Designing a minibinder for a Chitinophaga DUF3598 protein

The binder covers a surface made of strands and loops on a DUF3598 domain-containing protein from Chitinophaga, a patch rich in aromatic side chains. Every structure and binding outcome here is a computational prediction, not a measurement.

The target: MSDLYSGKWEGQYTLGDGYPKEMIGDTTSFDITMEVTDGALKGTCRDDKRKVPMSTPAVIEGFVRGGFINFVKTYAHAIAQDKYNTFFEMPELPSHEVIYTGYYKDEIFEGEWEFVSHTEVFPDGSIRQYLFHGTWSMKKL

The 65-residue starting binder: PLLRIYPNMQGPGAYIDIDPDPDDPDAFISREIVGGEVVESLTIDEEDYPDLPPSVQDVLDNYRR

Predicted structure:
């Protein structure tokens, strides 16, 4: 029933291109619980609460084929910060999707991630996309 | 800012700041910041206010009081 890849995984992601220079190289740990059935991947991802103060884990969905993994990670909603630096959740505001790709080798998945934070359409019909990019890896627990 | 909204917490490199409009006491300014740059700026006036998410309205209501 459950595939070889099903179970609990722990990993980290690293910030890359698109972020301010001082943030590049910053890492955040996460854990994933996923089921892989006939290549279809479904699960949840919980980032380190000290970095991402979310009460609800992100949802992941995608596939694993021939050691290749591709999934979309979607946080439950946006988070806000008031002028006193207090964080609170905004359940009515959607979050952007993050696309993960990678490959399984030596009991580790590792690869890259990206998301589009904003797309600008200019009067001449040209577009500009603002992308954030990084790397990631995880191992099974 | 009066309110900073993070639409994606995978590294907080993008956010929306909402502040009072210095030129209109009944309005607010929303600025979207990406990678340290303002990529969009718009005014939230009285006609726009009811369309804001409830959580945003709550913060702005407390400021107005």
């Amino acid at each position: 029933m459950s595939d070889l890849y099903s179970g609990k995984w722990e990993g980290q992601y690293t910030l890359g291109d698109g972020y301010p220079k001082e943030m590049i190289g910053d890492t955040t740990s996460f854990d994933i619980t996923m089921e892989v059935t006939d290549g279809a991947l479904k699960g949840t991802c919980r980032d380190d609460k000290r970095k991402v103060p979310m009460s609800t884990p992100a949802v992941i969905e995608g596939f694993v084929r021939g050691g290749f993994i591709n999934f979309v990670k979607t946080y439950a909603h946006a988070i806000a910060q008031d002028k006193y630096n207090t964080f609170f959740e905004m359940p009515e505001l959607p979050s952007h999707e993050v696309i993960y790709t990678g490959y399984y080798k030596d009991e580790i998945f590792e690869g890259e991630w990206e998301f589009v934070s904003h797309t600008e359409v200019f009067p001449d019909g040209s577009i500009r996309q603002y992308l954030f990019h990084g790397t990631w890896s995880m191992k099974k627990l | 800012p009066l309110l900073r909204i993070y639409p994606n917490m995978q590294g907080p490199g993008a956010y929306i700041d909402i502040d009072p409009d210095p030129d209109d006491p009944d309005a607010f300014i929303s600025r979207e910041i990406v990678g340290g740059e303002v990529v969009e700026s718009l005014t939230i006036d009285e006609e726009d206010y009811p369309d804001l998410p409830p959580s945003v309205q709550d913060v702005l209501d407390n400021y107005r009081r």

Initially, the binder's first strand pairs with the target's backbone at Ile79 and Gln81, and the loop after it reaches target Tyr75 and Trp113. Later strands lie against target His118 and Tyr130, while the second helix meets target Met90 and Glu92. Each variant makes substitutions in the incumbent, the best binder so far, and is compared with it.

1. With arginine in place of Gln10 and alanine in place of both Val39 and Ser55, is the binder stronger or weaker? Much weaker, the prediction says. Arg10 brings a positive charge near target Lys73, which glutamine hydrogen-bonded, so repulsion may contribute. Ala39 gives up target His118, and Ala55 loses the hydrogen bonds to target Glu92.

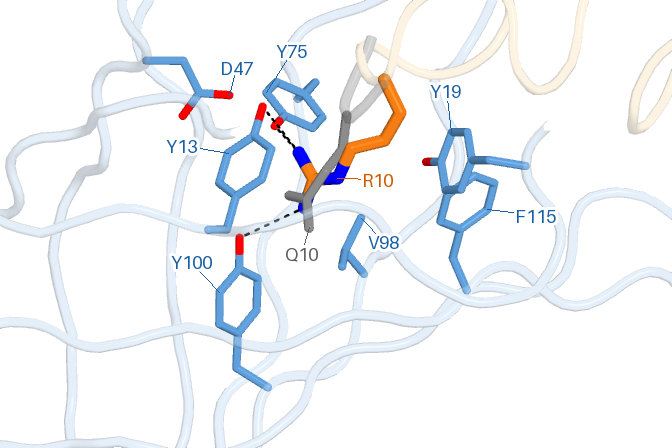
Arginine (orange) in place of Gln10 (gray), with target residues in blue, including Tyr13, Tyr75 and Tyr100. Only one of the repeated predictions is pictured each time, with dashes for its possible hydrogen bonds; the text follows the consensus of the predictions, so the two can differ.

2. Should glutamate in place of Asn8, with valine in place of Ile33, be avoided? No, the pair boosts predicted binding and becomes the incumbent. Loop residue 8 keeps target His96 and Phe115, trading Tyr75 and a bond to the His96 backbone for a hydrogen bond to Ser117, perhaps through its longer reach. Binder Met9 also gains contacts. Residue 33 has no steady contact, though its share cannot be separated.

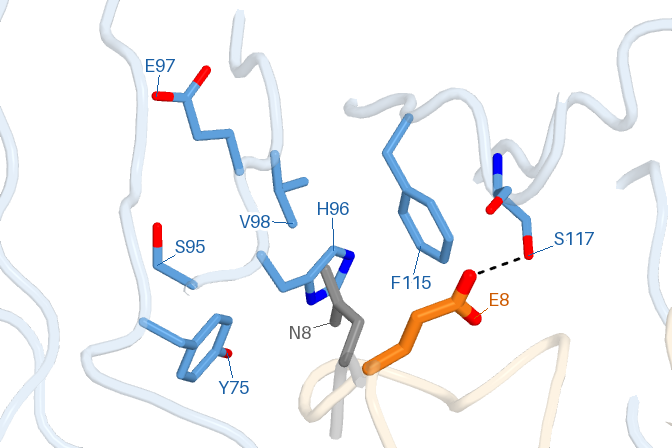
Glutamate in place of Asn8, near target His96, Phe115 and Ser117.

3. After phenylalanine in place of Arg4, valine in place of Ile5 and serine in place of Tyr6, does the binder hold more or less avidly? Far less, the model suggests. It docks differently, losing this strand's pairing with target Ile79 and Gln81. Serine cannot replace the ring that lay against target Ile79 and Phe87, which is one possible cause.

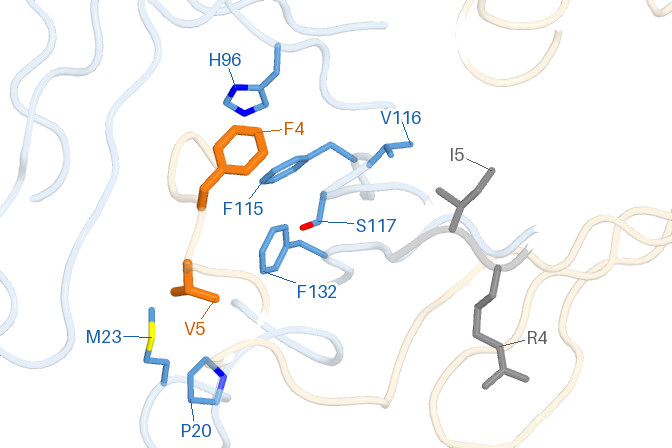
Phenylalanine in place of Arg4 and valine in place of Ile5, old binder overlaid on the new pose, near target Met23, Phe115 and Phe132.

4. Do phenylalanine in place of Tyr6, glutamate in place of Arg31 and methionine in place of Tyr49 make a stronger or weaker binder? Stronger by prediction, so all three pass into the incumbent. Phe6 keeps the strand pairing and the contacts with target Ile79 and Phe87, while losing the hydrogen bond to Gln81, which thus looks dispensable. Residues 31 and 49 make no lasting target contact, and the source of the gain is unclear.

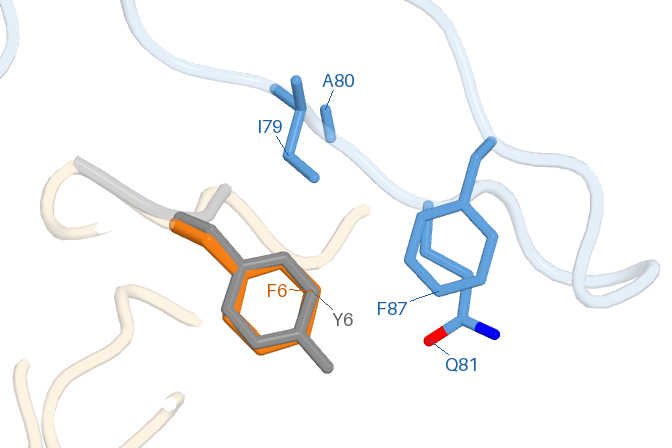
Phenylalanine in place of Tyr6, beside target Ile79, Gln81 and Phe87.

5. Is it best to avoid glutamine in place of Met9 with lysine in place of Glu37? Yes, predicted binding drops. Polar Gln9 bonds to the backbone of target His77 but abandons the nonpolar contacts with Val52, Met54 and Ala78. On the fourth strand, reversing the charge at 37 removes a salt bridge to target Arg128. Either loss could matter.

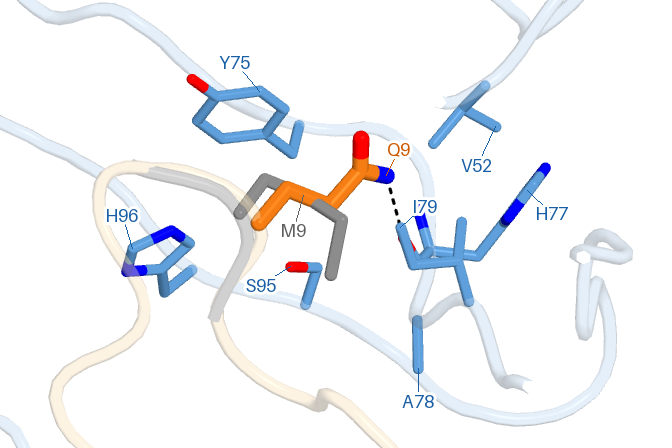
Glutamine in place of Met9, near target Val52, His77 and Ile79.

6. Given tyrosine in place of Arg4, valine in place of Ala14 and arginine in place of Val39, is binding more or less avid? Much less, as modelled. The binder repositions, and residue 4 loses its backbone pairing with target Gln81. Arg39 swaps target His118 and Tyr130 for a salt bridge to Asp17; the new contacts apparently fail to compensate.

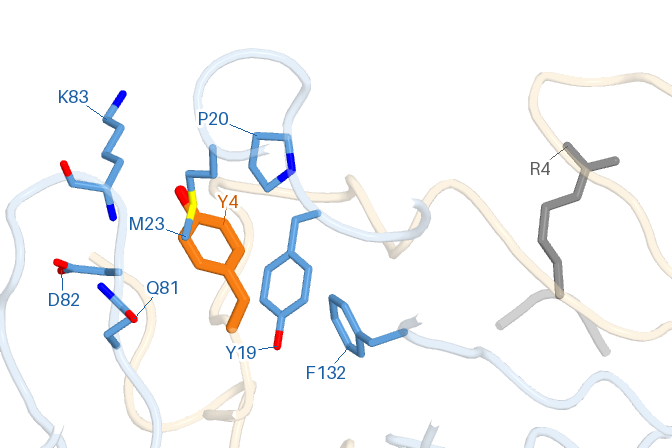
Tyrosine in place of Arg4, old binder overlaid on the new pose, near target Tyr19, Gln81 and Lys83.

7. Is a variant with threonine in place of Ile5, leucine in place of Glu8 and phenylalanine in place of Met9 stronger or weaker? It is predicted to be far weaker. In an altered pose, Thr5 leaves target Met90, Leu8 finds no steady partner, and Phe9 moves to target Tyr130. A rigid ring may fit poorly where flexible methionine lay.

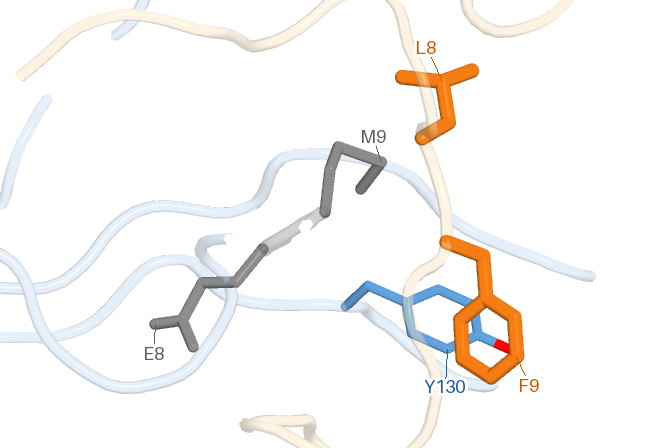
Phenylalanine in place of Met9 and leucine in place of Glu8, old binder overlaid on the new pose, with target Tyr130.

8. Should a designer avoid alanine in place of Met9 with asparagine in place of Glu32? Yes, computed binding falls sharply. Ala9 touches only target Tyr75, probably being too short for Val52, Met54 and Ile79, and binder Glu8 loses target Ser117. Asn32 gains a hydrogen bond to target His118 without rescuing the variant.

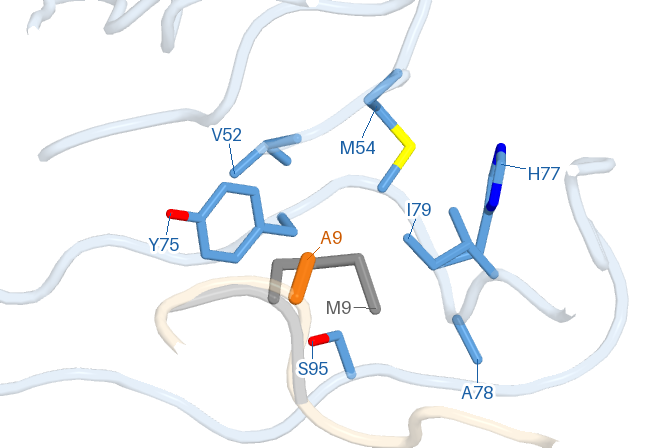
Alanine in place of Met9, near target Val52, Met54, Tyr75 and Ile79.

9. With tyrosine in place of Phe6, asparagine in place of Glu8 and threonine in place of Met9, does avidity rise or fall? It is expected to fall steeply. The first two restore starting residues, regaining the bond to target Gln81 and losing that to Ser117. Thr9 keeps most of methionine's partners but misses target Ala78, and binder Gln10 loses its backbone bond to target His96, suggesting a disturbed loop.

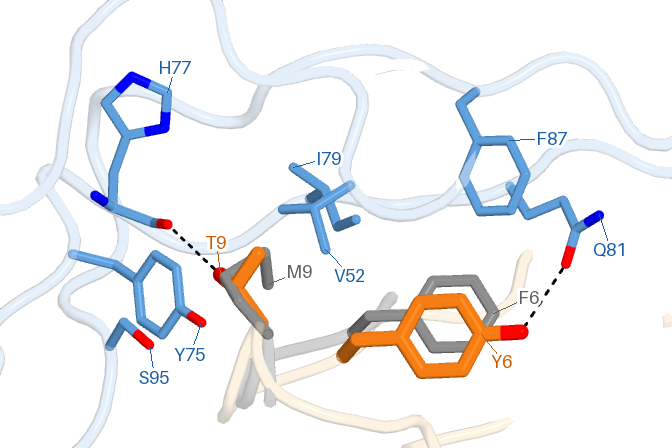
Threonine in place of Met9 and tyrosine in place of Phe6, near target Val52, Ile79 and Gln81.

10. Do tryptophan in place of Glu37, phenylalanine in place of Val39 and leucine in place of Pro53 strengthen or weaken the binder? They weaken it greatly in the model. The pose changes, and these positions lose target Arg128, His118, Tyr130, Glu92 and Leu93. Extra hydrophobic bulk seems a poor exchange for a charge pair and compact side chains.

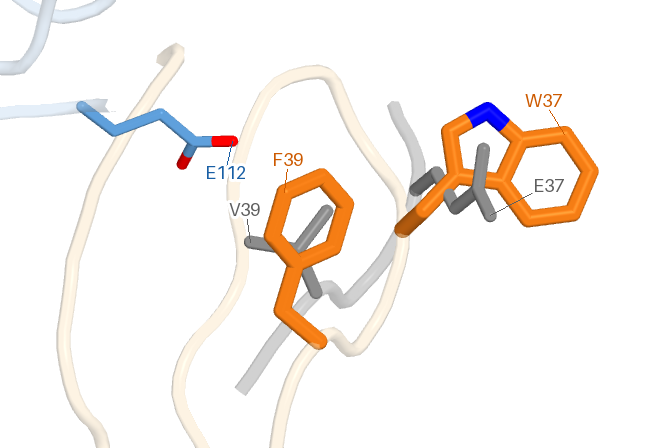
Phenylalanine in place of Val39 and tryptophan in place of Glu37, old binder overlaid on the new pose, with target Glu112.

11. Should valine in place of both Pro12 and Glu32, with alanine in place of Val59, be avoided? Yes, predicted binding declines. Val12 only grazes target Met23, where proline rested, and Ala59 loses a faint contact with target Phe88. Val32 reaches target Val121, but binder Glu37 loses its salt bridge, so the effects may spread beyond the substituted sites.

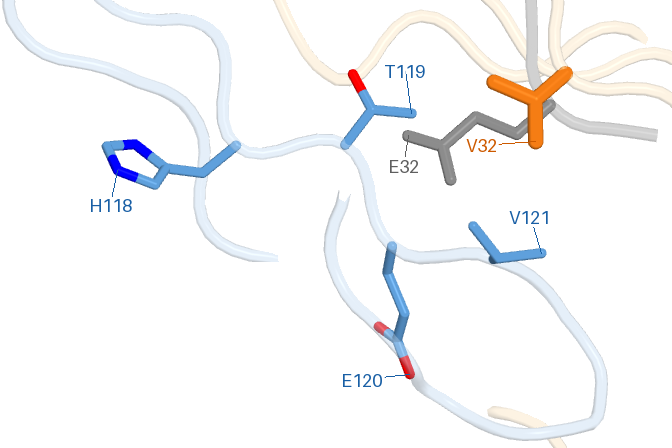
Valine in place of Glu32, near target His118 and Val121.

12. After glutamine in place of Arg4 and tyrosine in place of Gly11, is the target held more or less avidly? Far less, by prediction. The binder sits differently, with residue 4 leaving target Gln81 for Phe132. Tyr11 merely brushes target Gly18 and Tyr19; the original loop arrangement may need glycine's small size or flexibility.

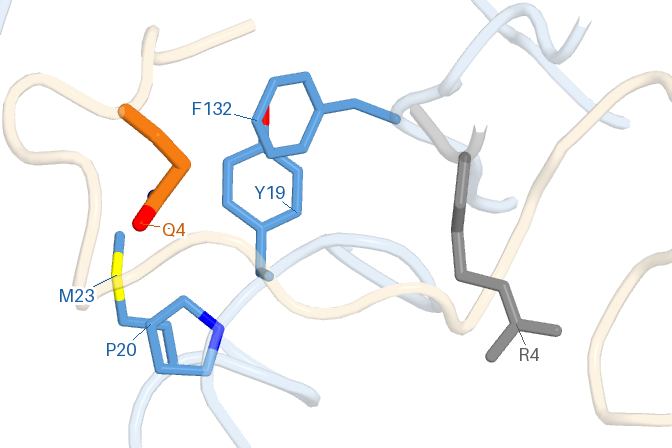
Glutamine in place of Arg4, old binder overlaid on the new pose, near target Tyr19 and Phe132.

13. Is the binder stronger or weaker with lysine in place of Arg4 and glycine in place of Pro54? Weaker, as computed. Lys4 preserves the pairing with target Gln81. Gly54 trades proline's packing against target Glu92 for a backbone hydrogen bond and may loosen the second helix, though the contacts do not settle the cause.

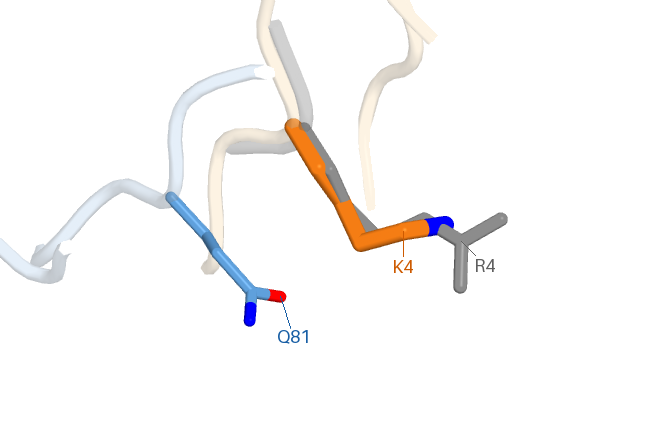
Lysine in place of Arg4, beside target Gln81.

14. Is isoleucine in place of Leu2, with tryptophan in place of Phe6, a pair to avoid? Yes, modelled binding drops. Ile2 keeps the backbone pairing with target Lys83. Trp6 hydrogen-bonds to target Gln81 but loses Phe87, against which both phenylalanine and tyrosine lay, so its larger ring may fit less well.

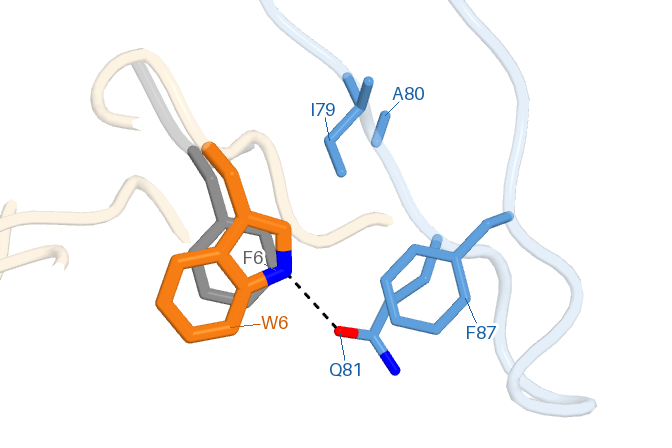
Tryptophan in place of Phe6, beside target Ile79, Gln81 and Phe87.

15. With lysine in place of Arg4 and aspartate in place of both Gly13 and Pro53, is binding more or less avid? Much less, the prediction indicates. In a changed pose, Asp13 sits near the like charge of target Asp17, and Asp53 loses target Glu92 and Leu93. Lys4 left the pose intact in variant 13, making the aspartates likelier causes.

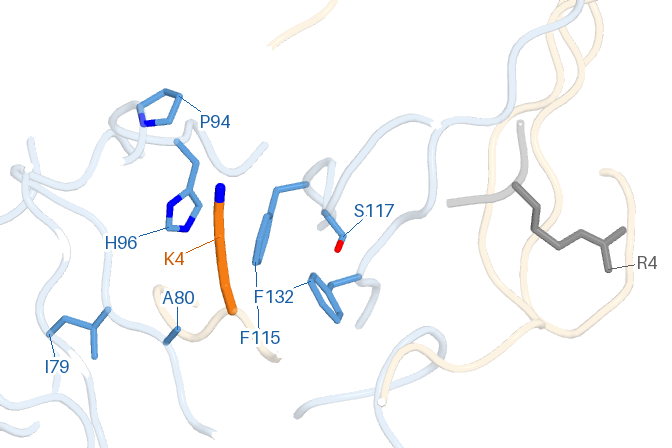
Lysine in place of Arg4, old binder overlaid on the new pose, near target Ile79, His96 and Phe115.

16. Do leucine in place of Gln10 and tyrosine in place of Gly35 give a stronger or weaker binder? A far weaker one is predicted. Leu10 still touches target Tyr13, Val98 and Trp113, but its side chain cannot hydrogen-bond to Lys73, Tyr75 or Tyr100, so nonpolar contact alone seems insufficient. Tyr35 settles against target Tyr130 and Phe132, while binder Val34 loses Phe132.

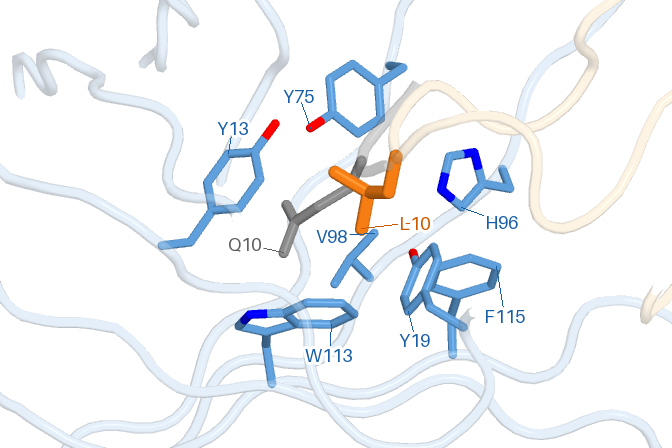
Leucine in place of Gln10, among target Tyr13, Tyr75, Val98 and Trp113.

17. Should alanine in place of both Arg4 and Gly35, with methionine in place of Phe6, be avoided? Yes, expected binding falls sharply. The binder shifts, residues 4 and 6 lose their strand pairing, and Ala35 only skims target Asp17. Met6 has no steady contact, which, as with serine, hints that this position needs a ring.

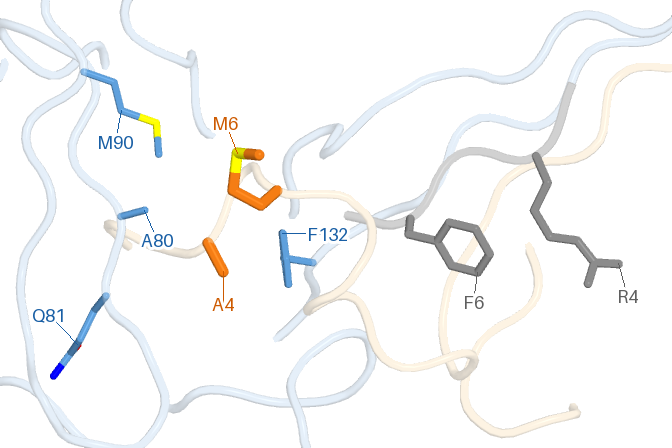
Alanine in place of Arg4 and methionine in place of Phe6, old binder overlaid on the new pose, near target Gln81 and Met90.

18. After alanine in place of both Gly11 and Ser55, does the binder hold more or less avidly? Far less, according to the model. Ala11 now contacts target Phe115 and Phe132, perhaps distorting the loop. Ala55 lacks a hydroxyl and, as in variant 1, loses the hydrogen bonds to target Glu92.

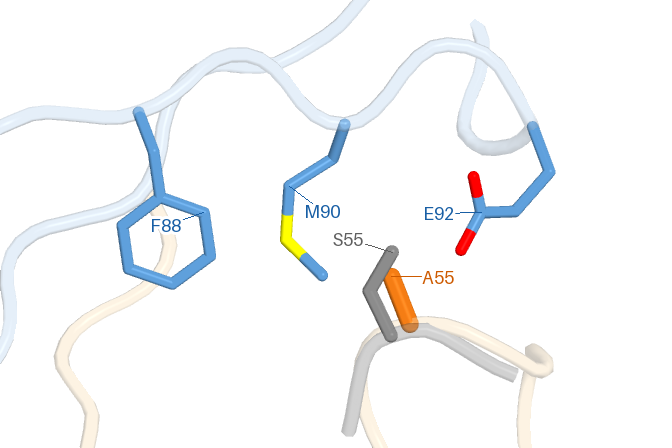
Alanine in place of Ser55, near target Phe88, Met90 and Glu92.

The best design is variant 4, predicted to bind far better than the start, with a confidently modelled interface. It carries Phe6, Glu8, Glu31, Val33 and Met49: PLLRIFPEMQGPGAYIDIDPDPDDPDAFISEEVVGGEVVESLTIDEEDMPDLPPSVQDVLDNYRR

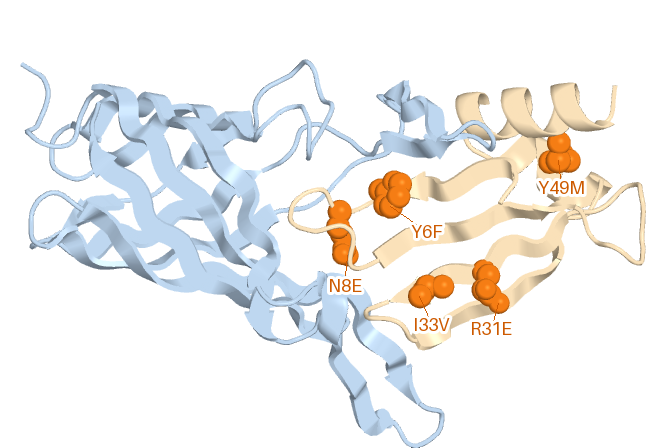
The final complex, target pale blue and binder pale orange, with side chains that differ from the start as orange spheres.

The predictions favor a first strand paired with target Ile79, Gln81 and Lys83, with phenylalanine at binder position 6 against target Ile79 and Phe87. In the following loop, they favor glutamate at 8 for target Ser117, a long, flexible nonpolar methionine at 9 for target Val52, Met54 and Ile79, and a neutral, hydrogen-bonding glutamine at 10 for target Lys73, Tyr75 and Tyr100. Around this core, they favor compact valines at 34 and 39 against target His118 and Tyr130, an acid at 37 for target Arg128, and Pro53, Pro54 and Ser55 against target Glu92.

They disfavor replacing Arg4, Met9 or Gln10, adding side chains at glycines 11, 13 and 35, and placing like charges near target Lys73 or Asp17. Because substitutions always came in groups, each preference remains an inference.